# Antibody Fv design against Streptomyces arsenate reductase

The target is arsenate reductase from Streptomyces, an enzyme that reduces arsenate to arsenite.

Target sequence: MEDGFSRTVGGMEIWINPACSKCRSAIELLDAEGADYTVRRYLEDVPSEDEIRDVLERLGLEPWDITRTQEAVAKELGVKEWPRDESSRDRWVKALAEHPKLIQRPIITADDGTAVVGRTDEAVRDAASRVES

Starting Fv (220 residues): VH: DVQLQESGPSLVKPSQTLSLTCSVTGDYDEDDLWSWIRKFPGNRLEYMGYVDYDGDTNYNPSLKSRISITRDTSKNQYYLDLNSVTTEDTATYYCANLDEDYWGQGTLVTVSA VL: DIVLTQSPATLSVTPGNSVSLSCRASQSVFIFLHWYQQKSHESPRLLIKFISERASGIPSRFSGSGSGTDFTLSINSVETEDFGMYFCQQLGPKLFTFGGGTKLEIK

A model of the two together, with the target as the first chain:
């Protein structure tokens, strides 16, 4: 029912920067678990603001929770000084879409409508177990 | 426009510690991995290890008892220490950010009595 | 630990001819395989990333192919500036490794 927002072949989609070691670890673990997933290289296939909002809803997170504030562009924009409230949410989402380097990775979305930020083996295994069941 | 430069001794005696510094200038992604690679006289490349932004390291198992890679983020410097060197450690040493394809020019270190 | 085996060790070619260089991994590396060129007295230069994607500024005569464990770098119509060493590299989650290299030399 809820898979109409981010349907992917094989039950999961993973947003990666292949140069990021956490992304490579997640891929290796998904493969070891026998998971079906598709790969999105989000720095090249940039997500829209609507896709980012959908992912945040699935994650149960706010845009500032997935913003990489150590990035040079984050420092240039001064995002650490931005308000973190409902009225500023669209500003943060726009920044993530305009500057996808700001997006924390990897993000794994599943056909069951859930998502995780897959920076630990536990989070990746949890995502894989949901799809397999 | 990122530049990497290796510095350190060009000659080291056997059993000593080889210490090199990588100095980085320019604007770069702080979440990238910072690597040390060496090229032996026979043109074989060996990946030695990396340090990440958090200071976490991973080392080539063949070197793990002798190698240390550290960083000083306030100086934008990355350090290689290789203990107990032998003549087989003679190589050109590179620091690199492989995520962005930035390499230093390399520094030849000769280990000789 | 993943071992990358490159062949041949040396390849002699007349400029204008085409060549293929092989890299075989001891286990699957998914898409995490790069090719580097290193000329004498220069730092390595990224040619191909993720099996088949040319890096910025790399001429179209270079191409990469393969999957899983078997990978090929192809150079169509070799030019004199192409002579040097070629390395494959895998990007494991904890450690990168390089293959042993193929020397491309003038025949």
């Amino acid at each position: 029912m809820e898979d109409g927002f981010s349907r992917t072949v094989g039950g999961m989609e993973i947003w990666i920067n292949p140069a990021c070691s956490k992304c490579r670890s997640a891929i290796e673990l998904l493969d070891a678990e026998g998971a079906d997933y598709t790969v999105r290289r989000y720095l090249e296939d940039v997500p829209s603001e609507d896709e980012i909002r959908d992912v945040l809803e699935r994650l149960g997170l706010e845009p500032w929770d997935i913003t990489r504030t150590q990035e040079a562009v984050a420092k240039e924009l001064g995002v650490k000084e931005w308000p973190r409230d409902e009225s500023s949410r669209d500003r943060w989402v726009k920044a993530l879409a305009e500057h996808p380097k700001l997006i924390q990775r990897p993000i794994i979305t599943a056909d069951d409508g859930t998502a995780v930020v897959g920076r630990t083996d536990e989070a990746v295994r949890d995502a894989a177990s949901r799809v397999e069941s | 426009d990122v530049q990497l430069q290796e510095s350190g001794p060009s000659l080291v005696k056997p059993s000593q510690t080889l210490s090199l510094t990588c100095s980085v200038t320019g604007d770069y992604d702080e979440d990238d991995l910072w690597s040390w690679i060496r090229k032996f006289p026979g043109n074989r490349l060996e990946y030695m290890g990396y340090v990440d932004y958090d200071g976490d390291t991973n080392y080539n198992p063949s070197l793990k008892s002798r190698i240390s890679i550290t960083r000083d983020t306030s100086k934008n410097q990355y350090y290689l220490d290789l203990n107990s060197v032998t003549t087989e450690d003679t190589a050109t040493y590179y620091c690199a950010n492989l995520d962005e394809d930035y390499w230093g020019q390399g520094t030849l270190v000769t280990v000789s009595a | 630990d993943i071992v990358l085996t490159q062949s041949p060790a040396t390849l002699s070619v007349t400029p204008g001819n085409s060549v293929s260089l092989s890299c075989r991994a001891s286990q699957s590396v998914f898409i995490f395989l790069h090719w580097y060129q290193q000329k004498s007295h220069e730092s390595p230069r990224l040619l191909i990333k993720f099996i088949s994607e040319r890096a910025s500024g790399i001429p179209s005569r270079f191409s990469g192919s393969g999957s899983g464990t078997d990978f090929t770098l192809s150079i169509n119509s070799v030019e004199t500036e192409d002579f040097g060493m070629y390395f494959c590299q895998q990007l494991g989650p904890k450690l990168f490794t390089f293959g042993g290299g193929t020397k491309l030399e003038i025949k």

The site takes in a loop at P18–C20, helical residues from S21 to D31, and strand residues V39 and R41. Nearby loops carry R68, R105 and R119 alongside the acidic E44 and E71.

Binder residues carry H: (heavy chain) or L: (light chain), and target residues have no prefix. Numbering is sequential along each chain. All structures and changes in binding come from a computational model that assesses predicted interfaces; none is measured. Each variant is compared with the parent sequence, the best design up to that point.

## 1. L:P93→Y

This variant ranks far better than the starting design and becomes the parent sequence. In CDR-L3, proline rests against S25 and E28, while tyrosine keeps only E28. Elsewhere, H:D29 gains a salt bridge to R105, H:D31 gains a backbone hydrogen bond to S21, and H:D99 trades contact with A19 for a salt bridge to R24. The benefit may therefore be indirect, with the Fv settling differently once the rigid proline is replaced.

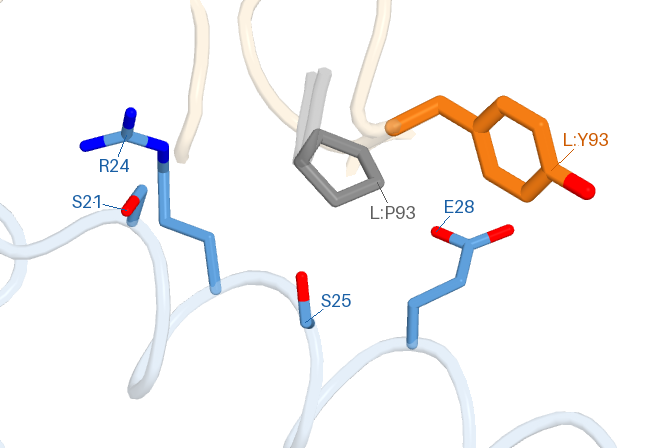
L:P93→Y with S21, R24, S25 and E28, showing the old side chain in gray, the new one in orange and target residues in blue. Throughout, dashed lines are the polar contacts of just the one model drawn; the text goes by what most predictions agree on, which may be fewer bonds.

## 2. H:D32→N

The neutral amide ranks worse and is dropped. Neither side chain at this CDR-H1 position touches the target consistently, so contacts do not explain the result.

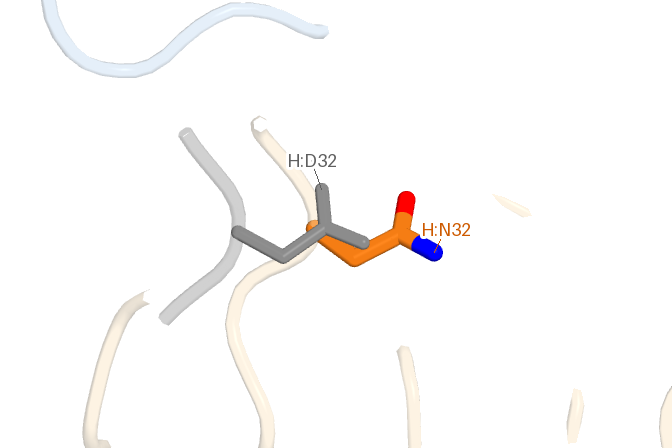
H:D32→N, with no target residue near enough to draw.

## 3. H:D32→N, H:N58→G, L:F30→Y

Together these edits rank worse, and the parent sequence stays. L:F30 in CDR-L1 lies against the hydrophobic I27 and V39, which tyrosine only grazes. H:N32 brushes A19, and position H:58 in CDR-H2 has no lasting contact before or after. Since H:D32→N is unfavorable alone, the tyrosine need not be the cause.

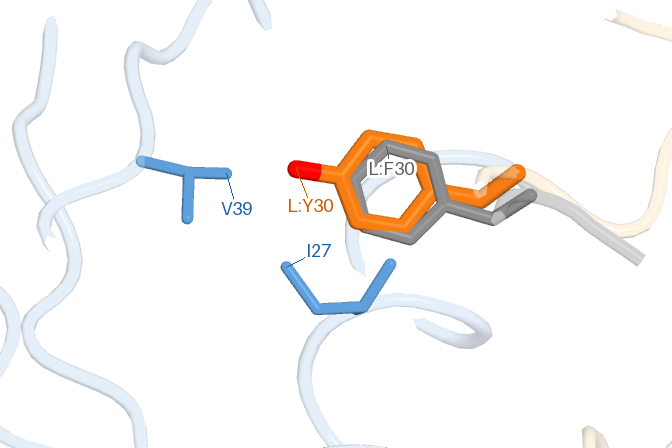
L:F30→Y beside I27 and V39.

## 4. H:D29→R, L:F32→P, L:Y93→P

This combination ranks far worse and is discarded. H:R29 pairs with E71, relieving a like-charge encounter but giving up salt bridges to R68 and R105. In CDR-L1, the L:F32 ring covers P18, R24 and I27, whereas proline meets only R41. L:P93 leaves E28 for I27 and a backbone hydrogen bond to R24.

The Fv shifts, bringing H:Y50 to R24 and breaking the H:D99–R24 and L:E53–R41 salt bridges. Lost charge pairing and aromatic packing probably both contribute.

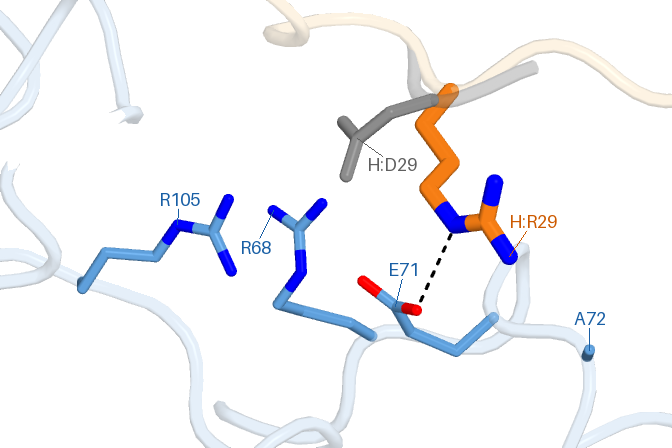
H:D29→R among R68, E71, A72 and R105.

## 5. L:F32→W, L:L91→T, L:F96→D

The variant ranks far worse, leaving the parent sequence in place. All three original residues touch R24: L:F32 and L:L91 lie against it, L:L91 adds a backbone hydrogen bond, and L:F96 grazes it. The variant cannot be placed reliably, so its contacts are unknown. Disruption of the nonpolar surroundings of R24 is a plausible cause.

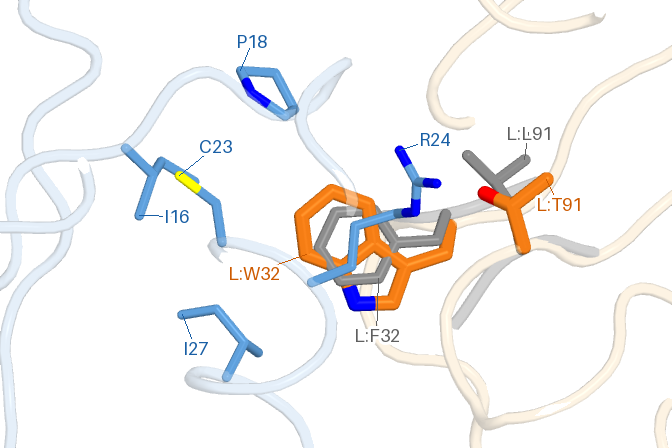
L:F32→W and L:L91→T laid onto the parent sequence's pose, with I16, P18, C23, R24 and I27.

## 6. H:Y28→V, L:F96→Y

The pair ranks better, and both edits carry forward. In CDR-L3, L:Y96 turns a glancing contact with R24 into a hydrogen bond, presumably through its hydroxyl. L:I31 also gains contact with R41, while H:D29 loses its bridge to R105. Position H:28 has no stable contact either way, making the hydrogen bond the likelier explanation, although the edits are not separated.

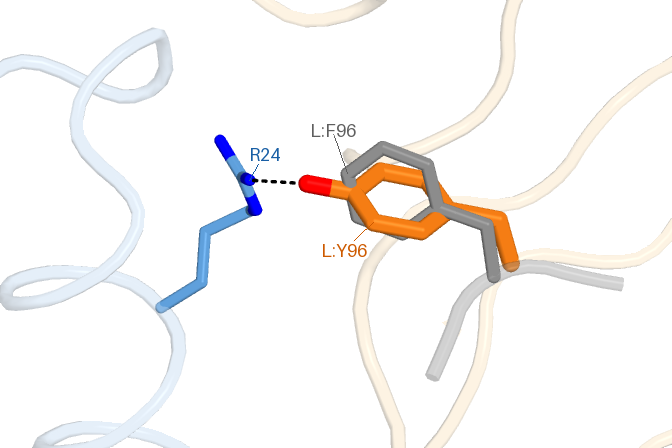
L:F96→Y next to R24.

## 7. H:D99→T, L:I31→T

With two threonines the design ranks far worse, and neither is kept. In CDR-H3, H:T99 cannot form the aspartate's salt bridge to R24 and merely skims A19. In CDR-L1, L:T31 loses the isoleucine's packing against P18 and R41.

The Fv moves, pulling L:F30 off I27 and V39 and breaking the H:D31–S21 hydrogen bond. New H:D52–K22 and H:D54–R119 salt bridges apparently do not compensate.

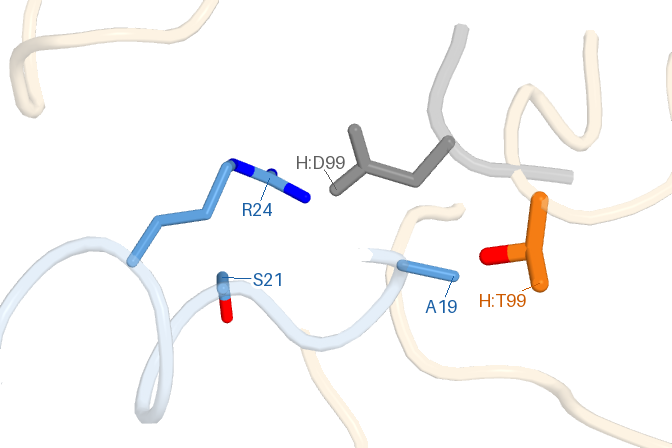
H:D99→T with A19, S21 and R24.

## 8. L:F30→W

Tryptophan ranks worse, so phenylalanine stays. The larger ring keeps V39 but exchanges I27 for I16. Meanwhile L:I31 loses R41 and L:F32 loses I27, suggesting that the extra bulk unsettles its CDR-L1 neighbors.

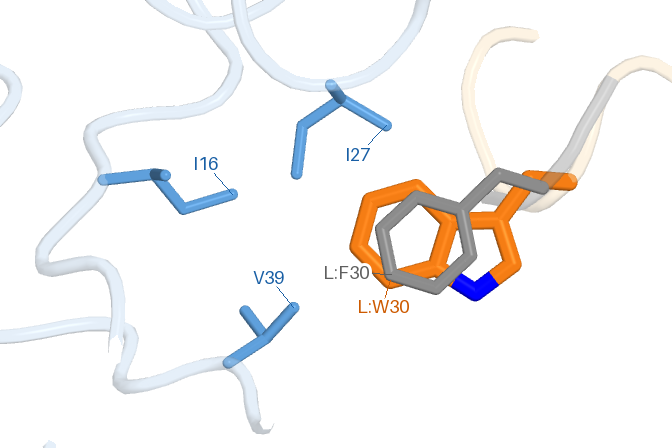
L:F30→W with I16, I27 and V39.

## 9. L:I31→P

Proline here ranks far worse and is dropped. Isoleucine sits against P18 and R41, while the variant has no dependable placement. Proline restricts the backbone and removes its amide hydrogen, which may distort CDR-L1.

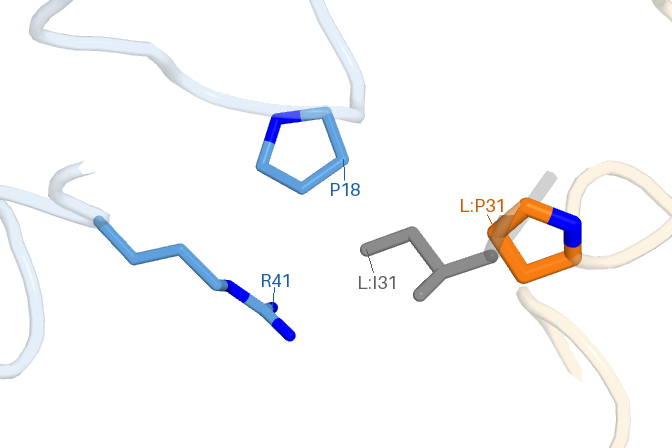
L:I31→P near P18 and R41.

## 10. L:F32→L

This edit ranks far worse than the parent sequence, which is retained. Phenylalanine spans P18, R24 and I27, but with leucine the model finds no convincing pose. Hydrophobicity alone seems insufficient, perhaps because a flat ring fits better against proline and arginine.

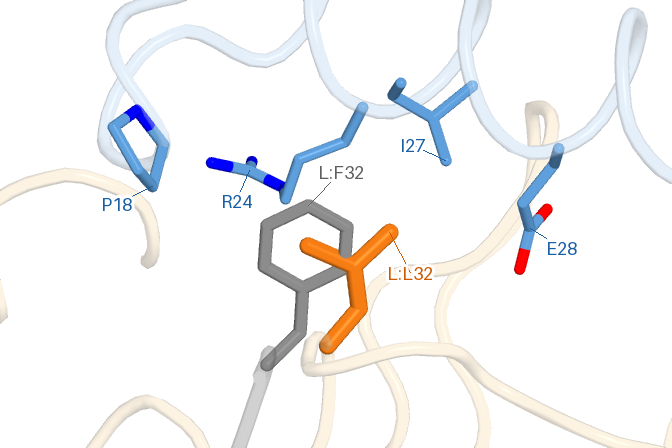
L:F32→L with P18, R24, I27 and E28.

## 11. L:Y96→L

Leucine ranks far worse, and tyrosine is kept. The hydrogen bond to R24 disappears with no lasting contact in its place. L:F30 also loses I27, although H:E30 picks up Q70. This supports the idea that position L:96 needs both length and a polar tip to reach R24.

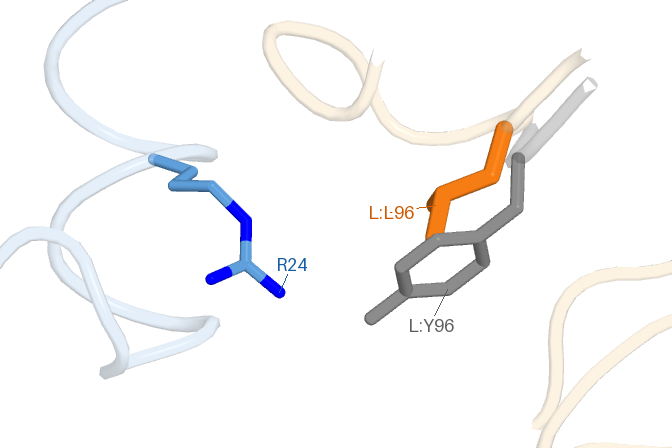
L:Y96→L beside R24.

## 12. H:D101→G, L:F30→Y, L:S52→D

The variant ranks about level with the parent sequence and is not adopted. L:Y30 holds I27 but loses V39, and a backbone hydrogen bond between L:K94 and E28 disappears. Positions H:101 and L:52 make no consistent target contact. The edits may each be neutral, or their effects may cancel.

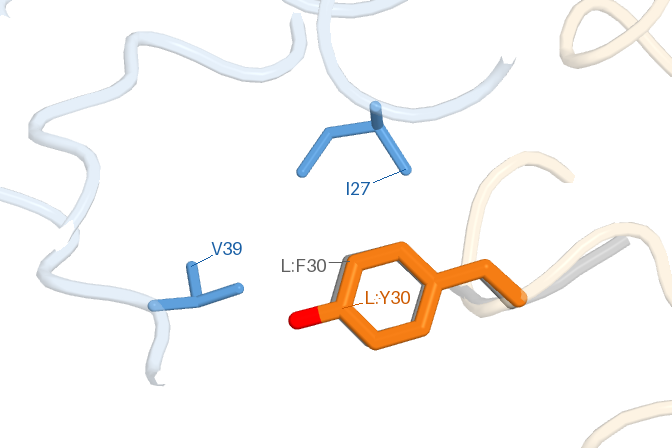
L:F30→Y with I27 and V39.

## 13. H:N58→G, L:F30→Y, L:I51→M

These edits rank better, and all three enter the parent sequence. L:Y30 again keeps I27 without V39, while H:58 and L:51 have no stable target contact before or after. Elsewhere, H:D29 regains its bridge to R105 and L:Y93 forms a hydrogen bond to E28. L:I31 leaves P18 and R41, and L:K94 loses its bond to E28.

A small rearrangement favoring the new polar contacts could explain the gain. No single edit can be credited: L:I51→M is the only one not seen earlier, but the others previously had different companions.

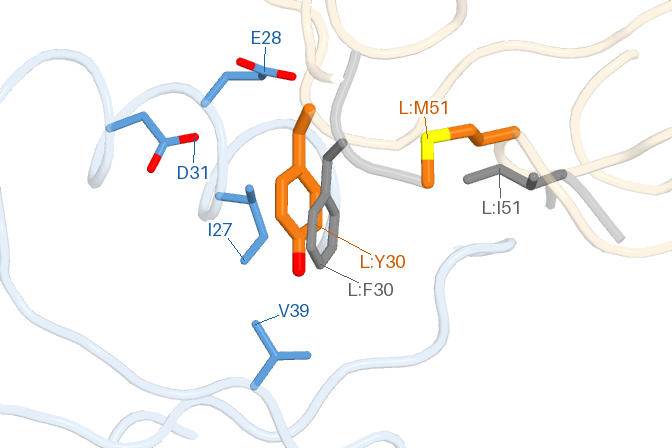
L:F30→Y and L:I51→M with target residues I27, E28, D31 and V39.

## 14. H:D99→E

Glutamate ranks worse, so aspartate remains. Both form a salt bridge to R24, leaving the difference unexplained by contacts. The longer, more flexible side chain may fit less comfortably.

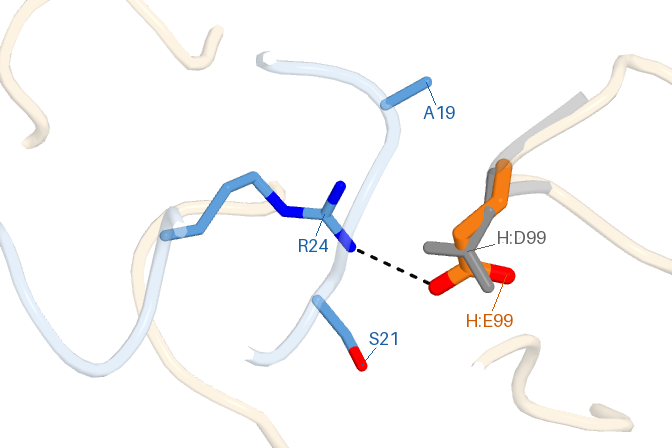
H:D99→E near A19, S21 and R24.

## Final design

Variant 13 is the best overall and ranks far better than the start, with a confidently predicted interface. It carries H:Y28→V, H:N58→G, L:F30→Y, L:I51→M, L:P93→Y and L:F96→Y.

Final sequence: VH: DVQLQESGPSLVKPSQTLSLTCSVTGDVDEDDLWSWIRKFPGNRLEYMGYVDYDGDTGYNPSLKSRISITRDTSKNQYYLDLNSVTTEDTATYYCANLDEDYWGQGTLVTVSA VL: DIVLTQSPATLSVTPGNSVSLSCRASQSVYIFLHWYQQKSHESPRLLIKFMSERASGIPSRFSGSGSGTDFTLSINSVETEDFGMYFCQQLGYKLYTFGGGTKLEIK

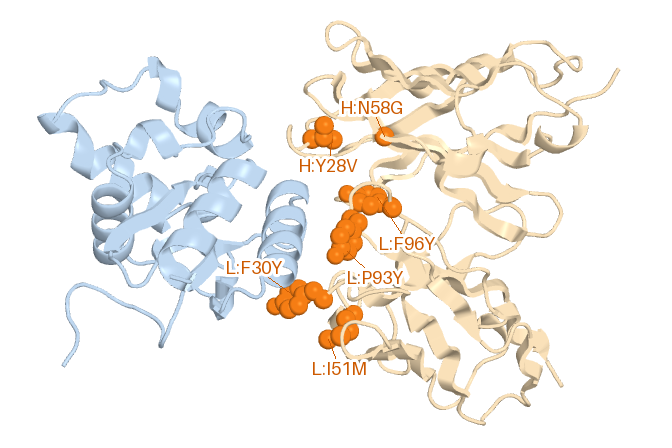
The final complex, with the target in pale blue, the binder in pale orange and side chains changed from the start as orange spheres.

## What the target wants from a binder

The predictions favor surrounding R24 with a short acid at H:99, a hydrogen-bonding tyrosine at L:96, and nonpolar packing from L:L91 and L:F32. Phenylalanine at L:32 also covers P18 and I27, while L:F50 rests on P18 and A19. Tyrosine is preferred over proline at L:93, facing E28. Either phenylalanine or tyrosine can serve at L:30 against I27.

In the favored design, acids meet the other arginines. H:D29 and H:D31 pair with R68 and R105, H:D31 also reaches R119, and L:E53 pairs with R41. Aspartate is also preferred over asparagine at H:32, despite lacking a steady contact.

Single edits argue against tryptophan at L:30, proline at L:31, leucine at L:32 or L:96, and glutamate at H:99. Combinations that disturb CDR-L1 packing together with the contacts around R24 rank far worse, even when new salt bridges form elsewhere.